# Shaping a nanobody against phage protein Gp37/Gp68

The starting design is a nanobody that sits against phage protein Gp37/Gp68 from Dyadobacter koreensis, using its CDR2 loop, nearby framework and part of CDR3. Every structure and outcome here is a computed prediction, and none comes from an experiment.

Target: MIVCEPLLERIDLSPYLGDWVESVTVGGESGDEARLCNYNWVLDIRRQCIEADVPFRFKQTGANFVKDGRQYQIKRAIQHAQARKASINTEKRGID

Starting nanobody: EVQLVESGGGLVQAGGSLRLSCVASGISVSTANLAWYRQPPGNERDWVATILRDQIVYADSVKGRFTVSRDNAKNTLYLQMNSLEPEDTATYYCWDNRNNIWGQGTLVTVSS

Predicted complex (target, then binder):
């Protein structure tokens, strides 16, 4: 399992993704002084995971999140629910 | 009482450069969670860049062309805009996330 939490920048994971990787999980930084997480970084990791046939999970947004040209302050109580609402988690191909 | 005052807007030719200033009072730019937004004519405000502590993040549309910086002694946030395009035409705003305070905006017009 590879964990990108807190995700604080755009990351190229492709050299590290292969059959030995069970899954990738990403999430933002929580807390009062949380640094920014950008939805486009999350989606870029998702694309990399799909290309490598590695399951991808968006666990939670963090407290300071940018999506669709707008910055949001997301309360801790809803950070997991907001990530789940995005509905971007993936499974390994051929298991469905 | 937090106040943000933008300046430095104007008319510039495509390919040109312009530096915007945001002078803050009531907060310290060294520790504040600050952002630049822009509002193109007839459109909604769009996020441009954020600075918080050691993190600076840019919208993809401006990355590589725009640079955010601080001058802590003058309590001022800057936006250096290079390689300007007509699509960069907008009113530019400074925003304090923690207090939800906006400046009055400064108009940038990029002509072709």
């Amino acid at each position: 399992m590879i964990v990108c939490e807190p995700l604080l920048e755009r990351i190229d994971l492709s050299p590290y993704l292969g059959d030995w990787v069970e899954s990738v999980t990403v999430g933002g930084e929580s807390g009062d002084e949380a640094r920014l997480c950008n939805y486009n970084w999350v989606l870029d990791i998702r694309r990399q995971c799909i290309e490598a046939d590695v399951p991808f999970r968006f666990k939670q947004t963090g407290a300071n999140f940018v999506k669709d040209g707008r910055q949001y302050q997301i309360k801790r109580a809803i950070q997991h629910a907001q990530a789940r609402k995005a509905s971007i988690n993936t499974e390994k191909r051929g298991i469905d | 009482e937090v106040q943000l005052v933008e300046s430095g807007g104007g008319l510039v030719q495509a390919g040109g450069s312009l530096r915007l200033s945001c002078v803050a009072s009531g907060i310290s730019v060294s520790t504040a969670n600050l952002a630049w937004y822009r509002q193109p004519p007839g459109n909604e405000r769009d996020w441009v860049a954020t600075i918080l502590r050691d993190q600076i993040v840019y919208a993809d549309s401006v990355k590589g062309r725009f640079t955010v910086s601080r001058d802590n002694a003058k309590n001022t946030l800057y936006l250096q805009m290079n390689s300007l395009e007509p699509e960069d035409t907008a009113t530019y705003y400074c925003w304090d996330n923690r207090n939800n305070i906006w400046g009055q905006g400064t108009l940038v017009t990029v002509s072709s």

Numbering runs sequentially along each chain, without an antibody scheme. In the nanobody's CDR2, T50, Q55 and V57 gather around target L36, while R53 lies along target R35. Framework residues Y37 and W47 hydrogen bond to the backbone of target Q71 and G69, respectively. Salt bridges join binder D60 to target R10 and binder R98 to target E33.

Each design is made from, and compared with, the best so far, called the parent sequence.

## 1. What does Q55S do in CDR2?

Q55S is predicted to be harmful. The glutamine hydrogen bonds to the backbone of target L8 and L36 and rests against R35 and L36. Serine is probably too short to span that gap, though this design has no reliable pose to inspect.

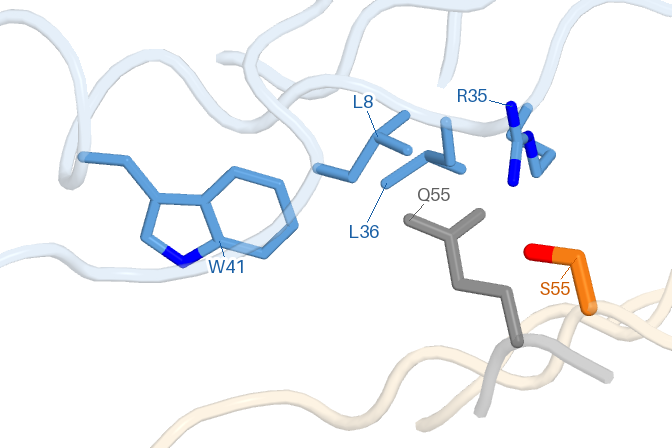
Q55S near target L8, R35, L36 and W41, with the old side chain in gray, the new one in orange and target residues in blue. Here and below, any dashes link polar atoms that lie close in one sampled model; only those that persist from model to model count as bonds in the text.

## 2. How does T50I fare?

This CDR2 replacement is predicted to be very harmful. Threonine touches target L36 and hydrogen bonds to target Q71. Isoleucine adds bulk and removes the hydroxyl, and either could explain why no convincing complex emerges.

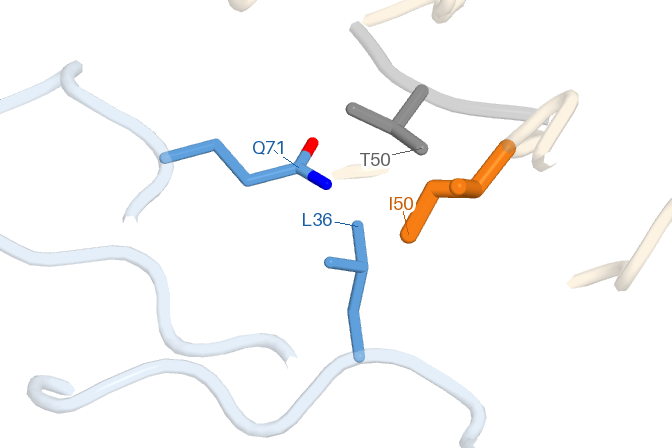
T50I beside target L36 and Q71.

## 3. What comes of T50D/L52Y?

The pair is predicted to be very harmful, leaving the nanobody's placement uncertain. Aspartate would put a charge beside hydrophobic target L36, while a large tyrosine replaces a CDR2 leucine that only grazes the target. Either replacement could be responsible.

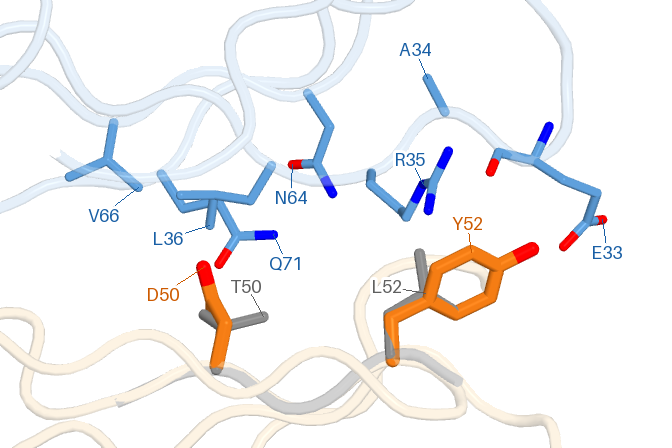
T50D/L52Y laid onto the earlier design's pose, near target E33, R35, L36, N64 and Q71.

## 4. What about L52I/V57A?

Together these CDR2 replacements are predicted to be helpful, and both enter the parent sequence. I52 settles against target R35, which leucine only brushed. A57 keeps valine's contact with target W41 but gives up target L36, now met by binder W47. Binder N33 gains a hydrogen bond to target E33, while T50 loses its bond to target Q71. The loop may fit more snugly, but neither replacement can be credited alone.

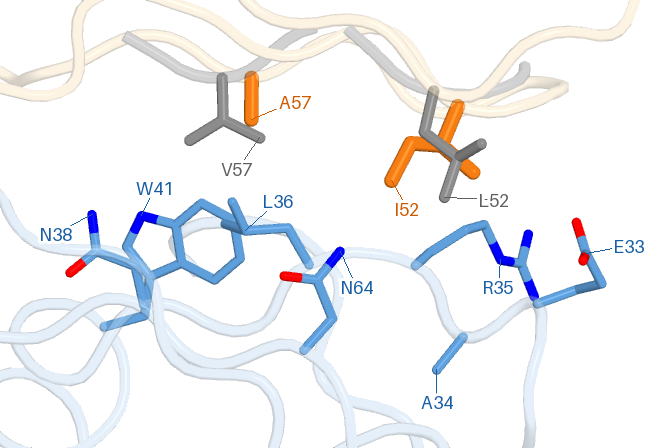
L52I/V57A among target E33, R35, L36, W41 and N64.

## 5. Does W95D make a difference in CDR3?

W95D is predicted to be harmless but no improvement, so it is not kept. Tryptophan leans on target Q71, whereas aspartate finds no lasting partner. Binder T50 regains its hydrogen bond to Q71, while binder N33 and N97 lose theirs to target E33 and Q73. The large ring appears dispensable.

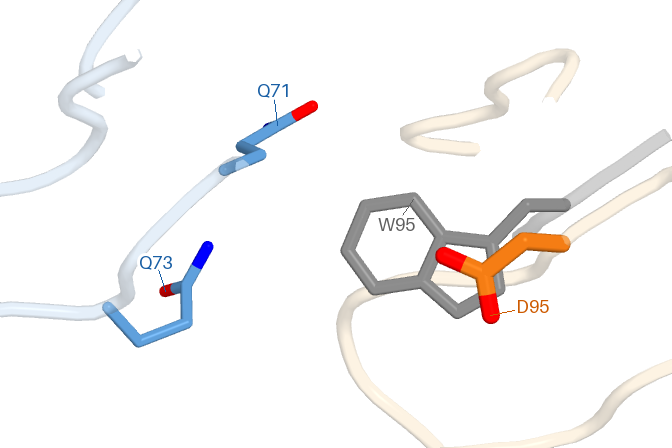
W95D beside target Q71 and Q73.

## 6. What happens with D54Y?

The prediction for this CDR2 replacement is harmful. D54 forms a salt bridge with target R35, and neutral tyrosine makes no stable contact in its place. The hydrogen bond from binder N33 to target E33 also goes, but the lost charge pair seems the likelier cost.

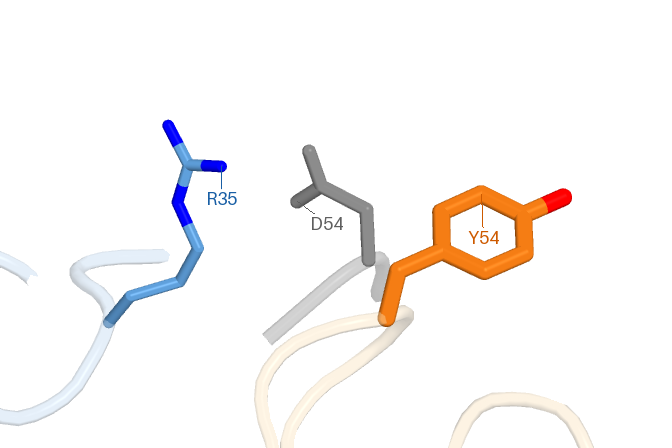
D54Y beside target R35.

## 7. How does A57D turn out?

A57D is predicted to be very harmful. Alanine's methyl group sits against target W41. Aspartate gives no dependable pose, plausibly because a carboxylate pays heavily for shedding water beside a hydrophobic surface.

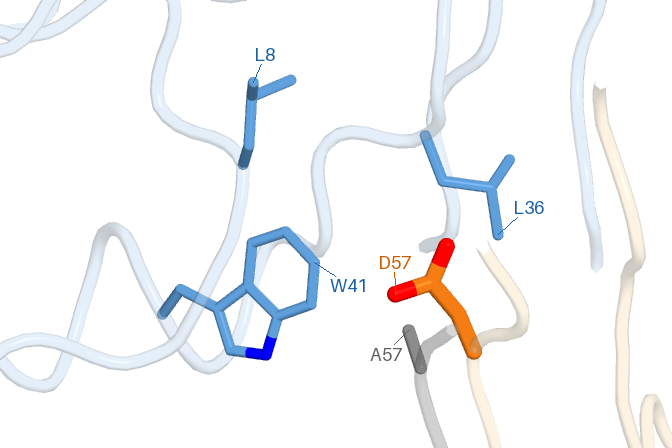
A57D near target L8, L36 and W41.

## 8. And A57Y?

Tyrosine is also predicted to be very harmful. An aromatic ring could in principle stack on target W41, but the nanobody finds no clear position. Since valine and alanine both fit here, lack of room is a reasonable explanation.

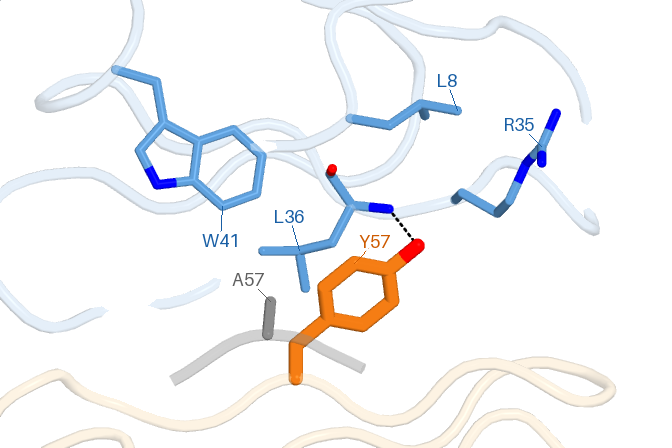
A57Y near target L8, R35, L36 and W41.

## 9. What does Q55S/N97L bring?

This design is predicted to be very harmful, and its pose is unresolved. It removes both the glutamine that grips the target backbone and the CDR3 asparagine that hydrogen bonds to target Q73. N97L may add to the cost of Q55S, although that replacement was tried alone in a different parent sequence.

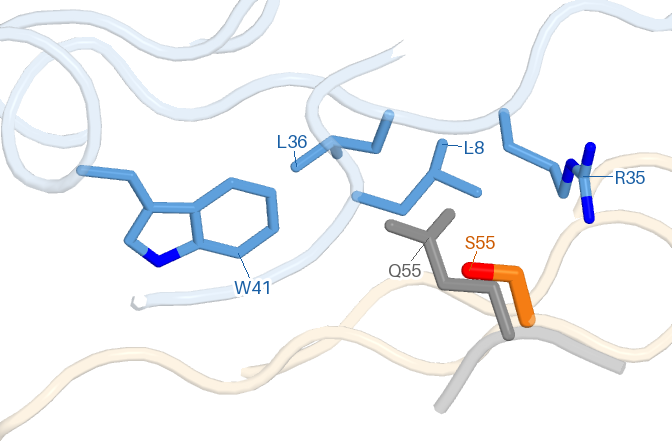
The Q55S replacement near target L8, R35, L36 and W41.

## 10. Where does N33S/R53M lead?

The combination is predicted to be harmful. In CDR1, serine loses asparagine's hydrogen bond to target E33. In CDR2, R53 forms a salt bridge with target E29, bonds to the backbone of E33 and lies against R35, whereas methionine merely skims E33. Binder T50 recovers its bond to target Q71, apparently too little to offset the combined losses.

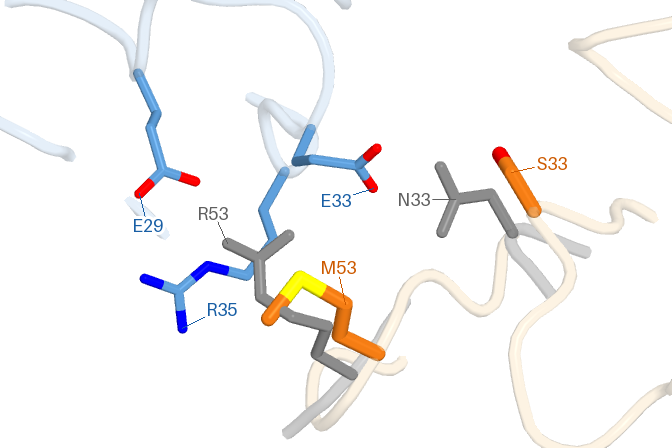
N33S/R53M near target E29, E33 and R35.

## 11. What is the effect of R98Y?

R98Y, in CDR3, is predicted to be harmful. Arginine's salt bridge to target E33 disappears, and tyrosine holds no steady contact. Binder R53 picks up a bridge to E33 as binder N33 loses its bond there. This acidic spot seems to prefer a positive charge at binder position 98.

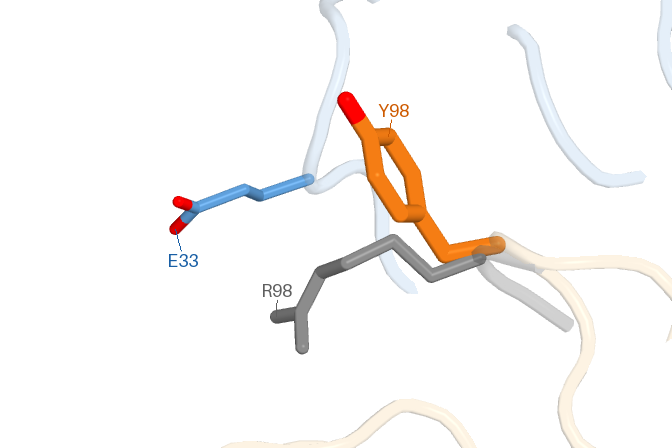
R98Y beside target E33.

## 12. Does T50V matter?

T50V is predicted to be very harmful, with no trustworthy pose. Valine closely matches threonine in shape but has a methyl in place of the hydroxyl, suggesting that polarity matters here. Yet in this parent sequence T50 only rests on target L36, without its bond to Q71, so the contacts do not explain so large a loss.

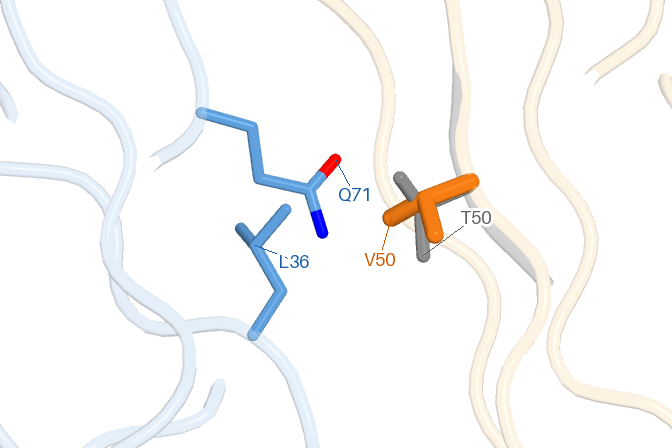
T50V laid onto the earlier design's pose, beside target L36 and Q71.

## 13. How does R98K compare?

R98K is predicted to be helpful and joins the parent sequence. Lysine keeps the positive charge but only lightly touches target E33 and Q73, without arginine's salt bridge. Elsewhere, binder T50 regains its bond to target Q71, N97 presses against target Q73, and N33 loses its bond to target E33. The benefit may come from these neighbors resettling around a slimmer side chain.

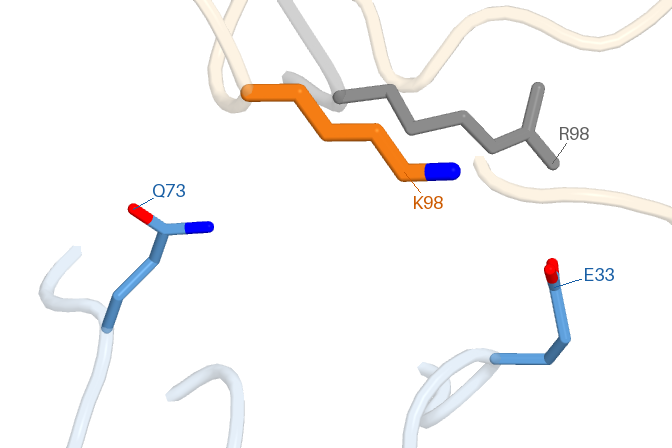
R98K near target E33 and Q73.

## 14. What follows from R53G/Q55D?

These replacements are predicted to be very harmful, and no well-defined complex results. Glycine removes the side chain that pairs with target E29 and may loosen CDR2. Aspartate is shorter than glutamine and lacks its amide donor for bonding to the target backbone. Their effects cannot be separated.

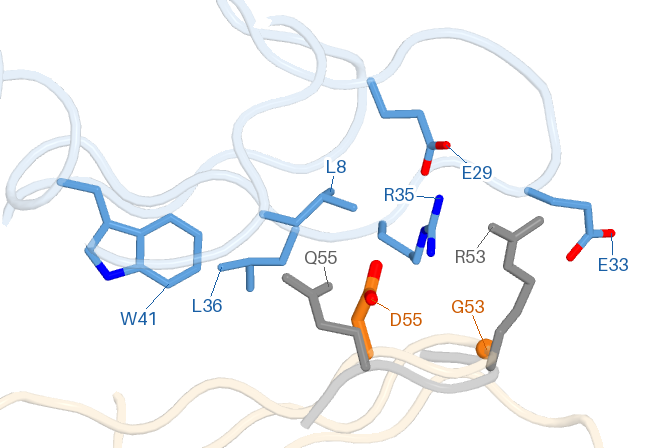
R53G/Q55D laid onto the earlier design's pose, near target L8, E29, E33, R35 and L36.

## 15. What does D54S change?

Serine here is predicted to be harmful. The salt bridge to target R35 goes, and nothing persistent replaces it. With both small serine and large tyrosine falling short, the missing negative charge is a better explanation than size.

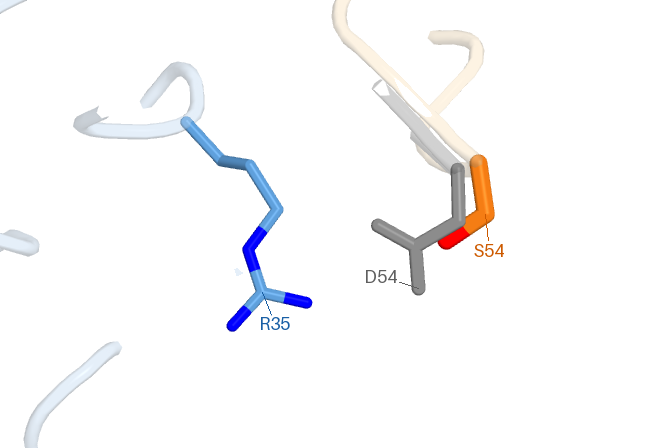
D54S beside target R35.

## 16. How does Q55I/A57W play out?

The predicted effect is very harmful, with no credible placement on the target. Isoleucine's side chain cannot make glutamine's hydrogen bonds to the backbone of target L8 and L36, and tryptophan probably crowds target W41. Either or both could be at fault.

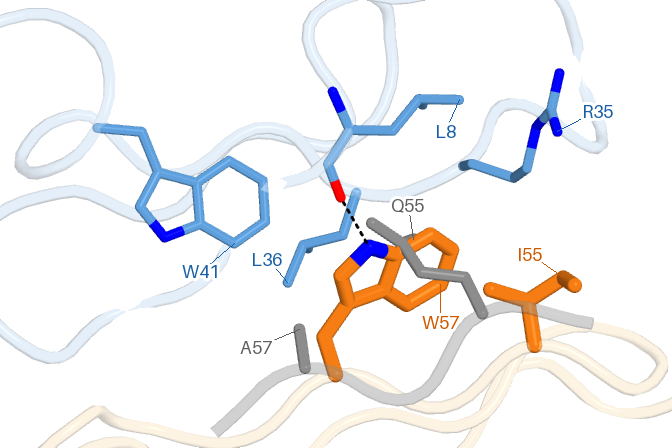
Q55I/A57W near target L8, R35, L36 and W41.

## 17. What does R53N do?

R53N is predicted to be very harmful. Asparagine loses the salt bridge to target E29 and scarcely reaches target E33 and R35. Arginine's length and charge apparently outweigh any repulsion from the positive R35 beside it.

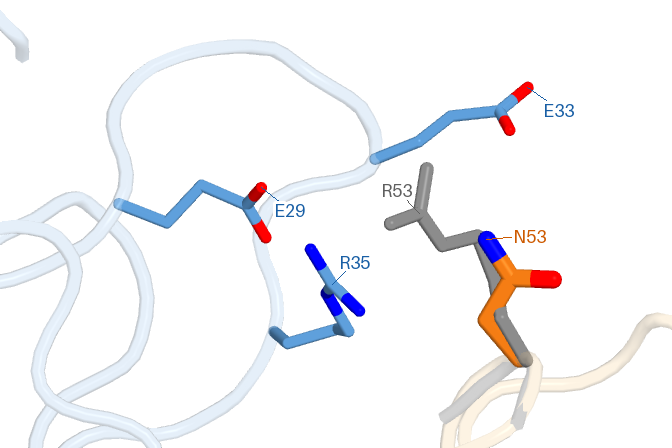
R53N near target E29, E33 and R35.

## 18. What about R53Y?

This too is predicted to be very harmful. Tyrosine does engage the target, lying against E33 and hydrogen bonding to it, but it gives up the E29 salt bridge and the contact with R35. The new contacts seem to be worth much less than the old ones.

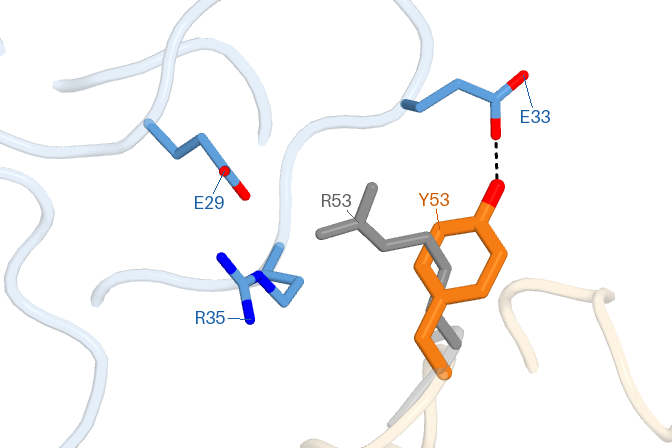
R53Y near target E29, E33 and R35.

## 19. How does N97Q fare in CDR3?

N97Q is predicted to be helpful and is carried forward. Asparagine touches and hydrogen bonds to target Q73, while glutamine bonds to target N64 instead. The extra methylene probably lets the same amide reach a better-placed partner.

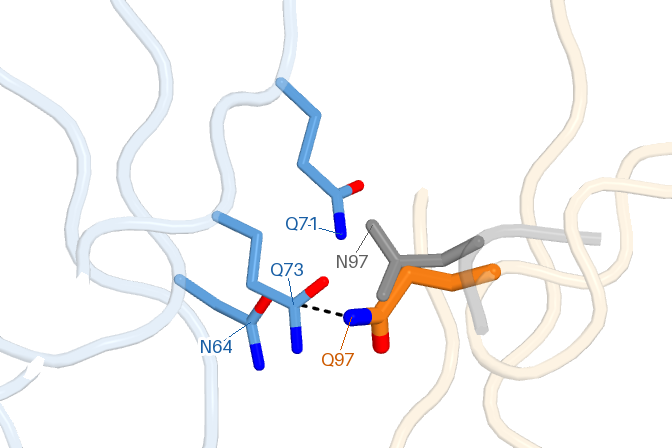
N97Q near target N64, Q71 and Q73.

## What this target wants from a binder

The best design carries L52I/V57A/N97Q/R98K. It is predicted to be far better than the start, with a confidently modelled interface.

Final nanobody: EVQLVESGGGLVQAGGSLRLSCVASGISVSTANLAWYRQPPGNERDWVATIIRDQIAYADSVKGRFTVSRDNAKNTLYLQMNSLEPEDTATYYCWDQKNNIWGQGTLVTVSS

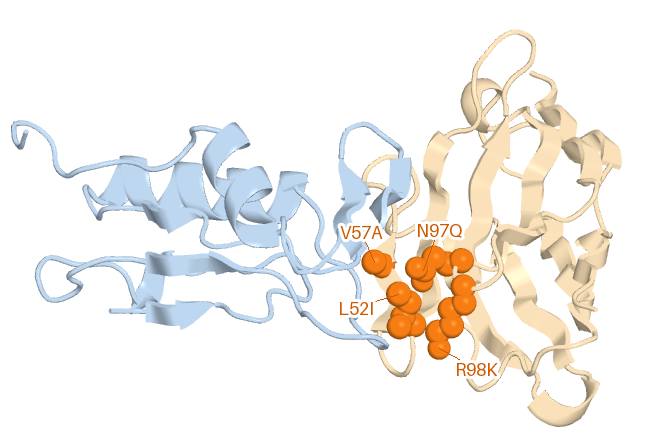
The final complex, with the target in pale blue, the binder in pale orange and side chains that differ from the start as orange spheres.

The predictions favor an interface centered on CDR2. Around target L36 and W41, that means a small hydroxyl-bearing threonine at binder position 50, a glutamine at 55 long enough to reach the target backbone, and a small nonpolar residue at 57, with A57 favored in combination with I52. Next to these, charges should complement the target: binder R53 for target E29, and binder D54 for target R35.

CDR3 has more latitude. The predictions favor glutamine at 97, reaching target N64, and lysine at 98, which forms a salt bridge with target E33 in the final model. The ring of binder W95 appears optional. Framework residues Y37, W47 and D60 also hold the target, though no design tests them.

The changes to avoid, on these predictions, are a purely hydrophobic side chain at binder position 50, a shorter one at 55, a bulky or acidic one at 57, and loss of the charge at 53, 54 or 98.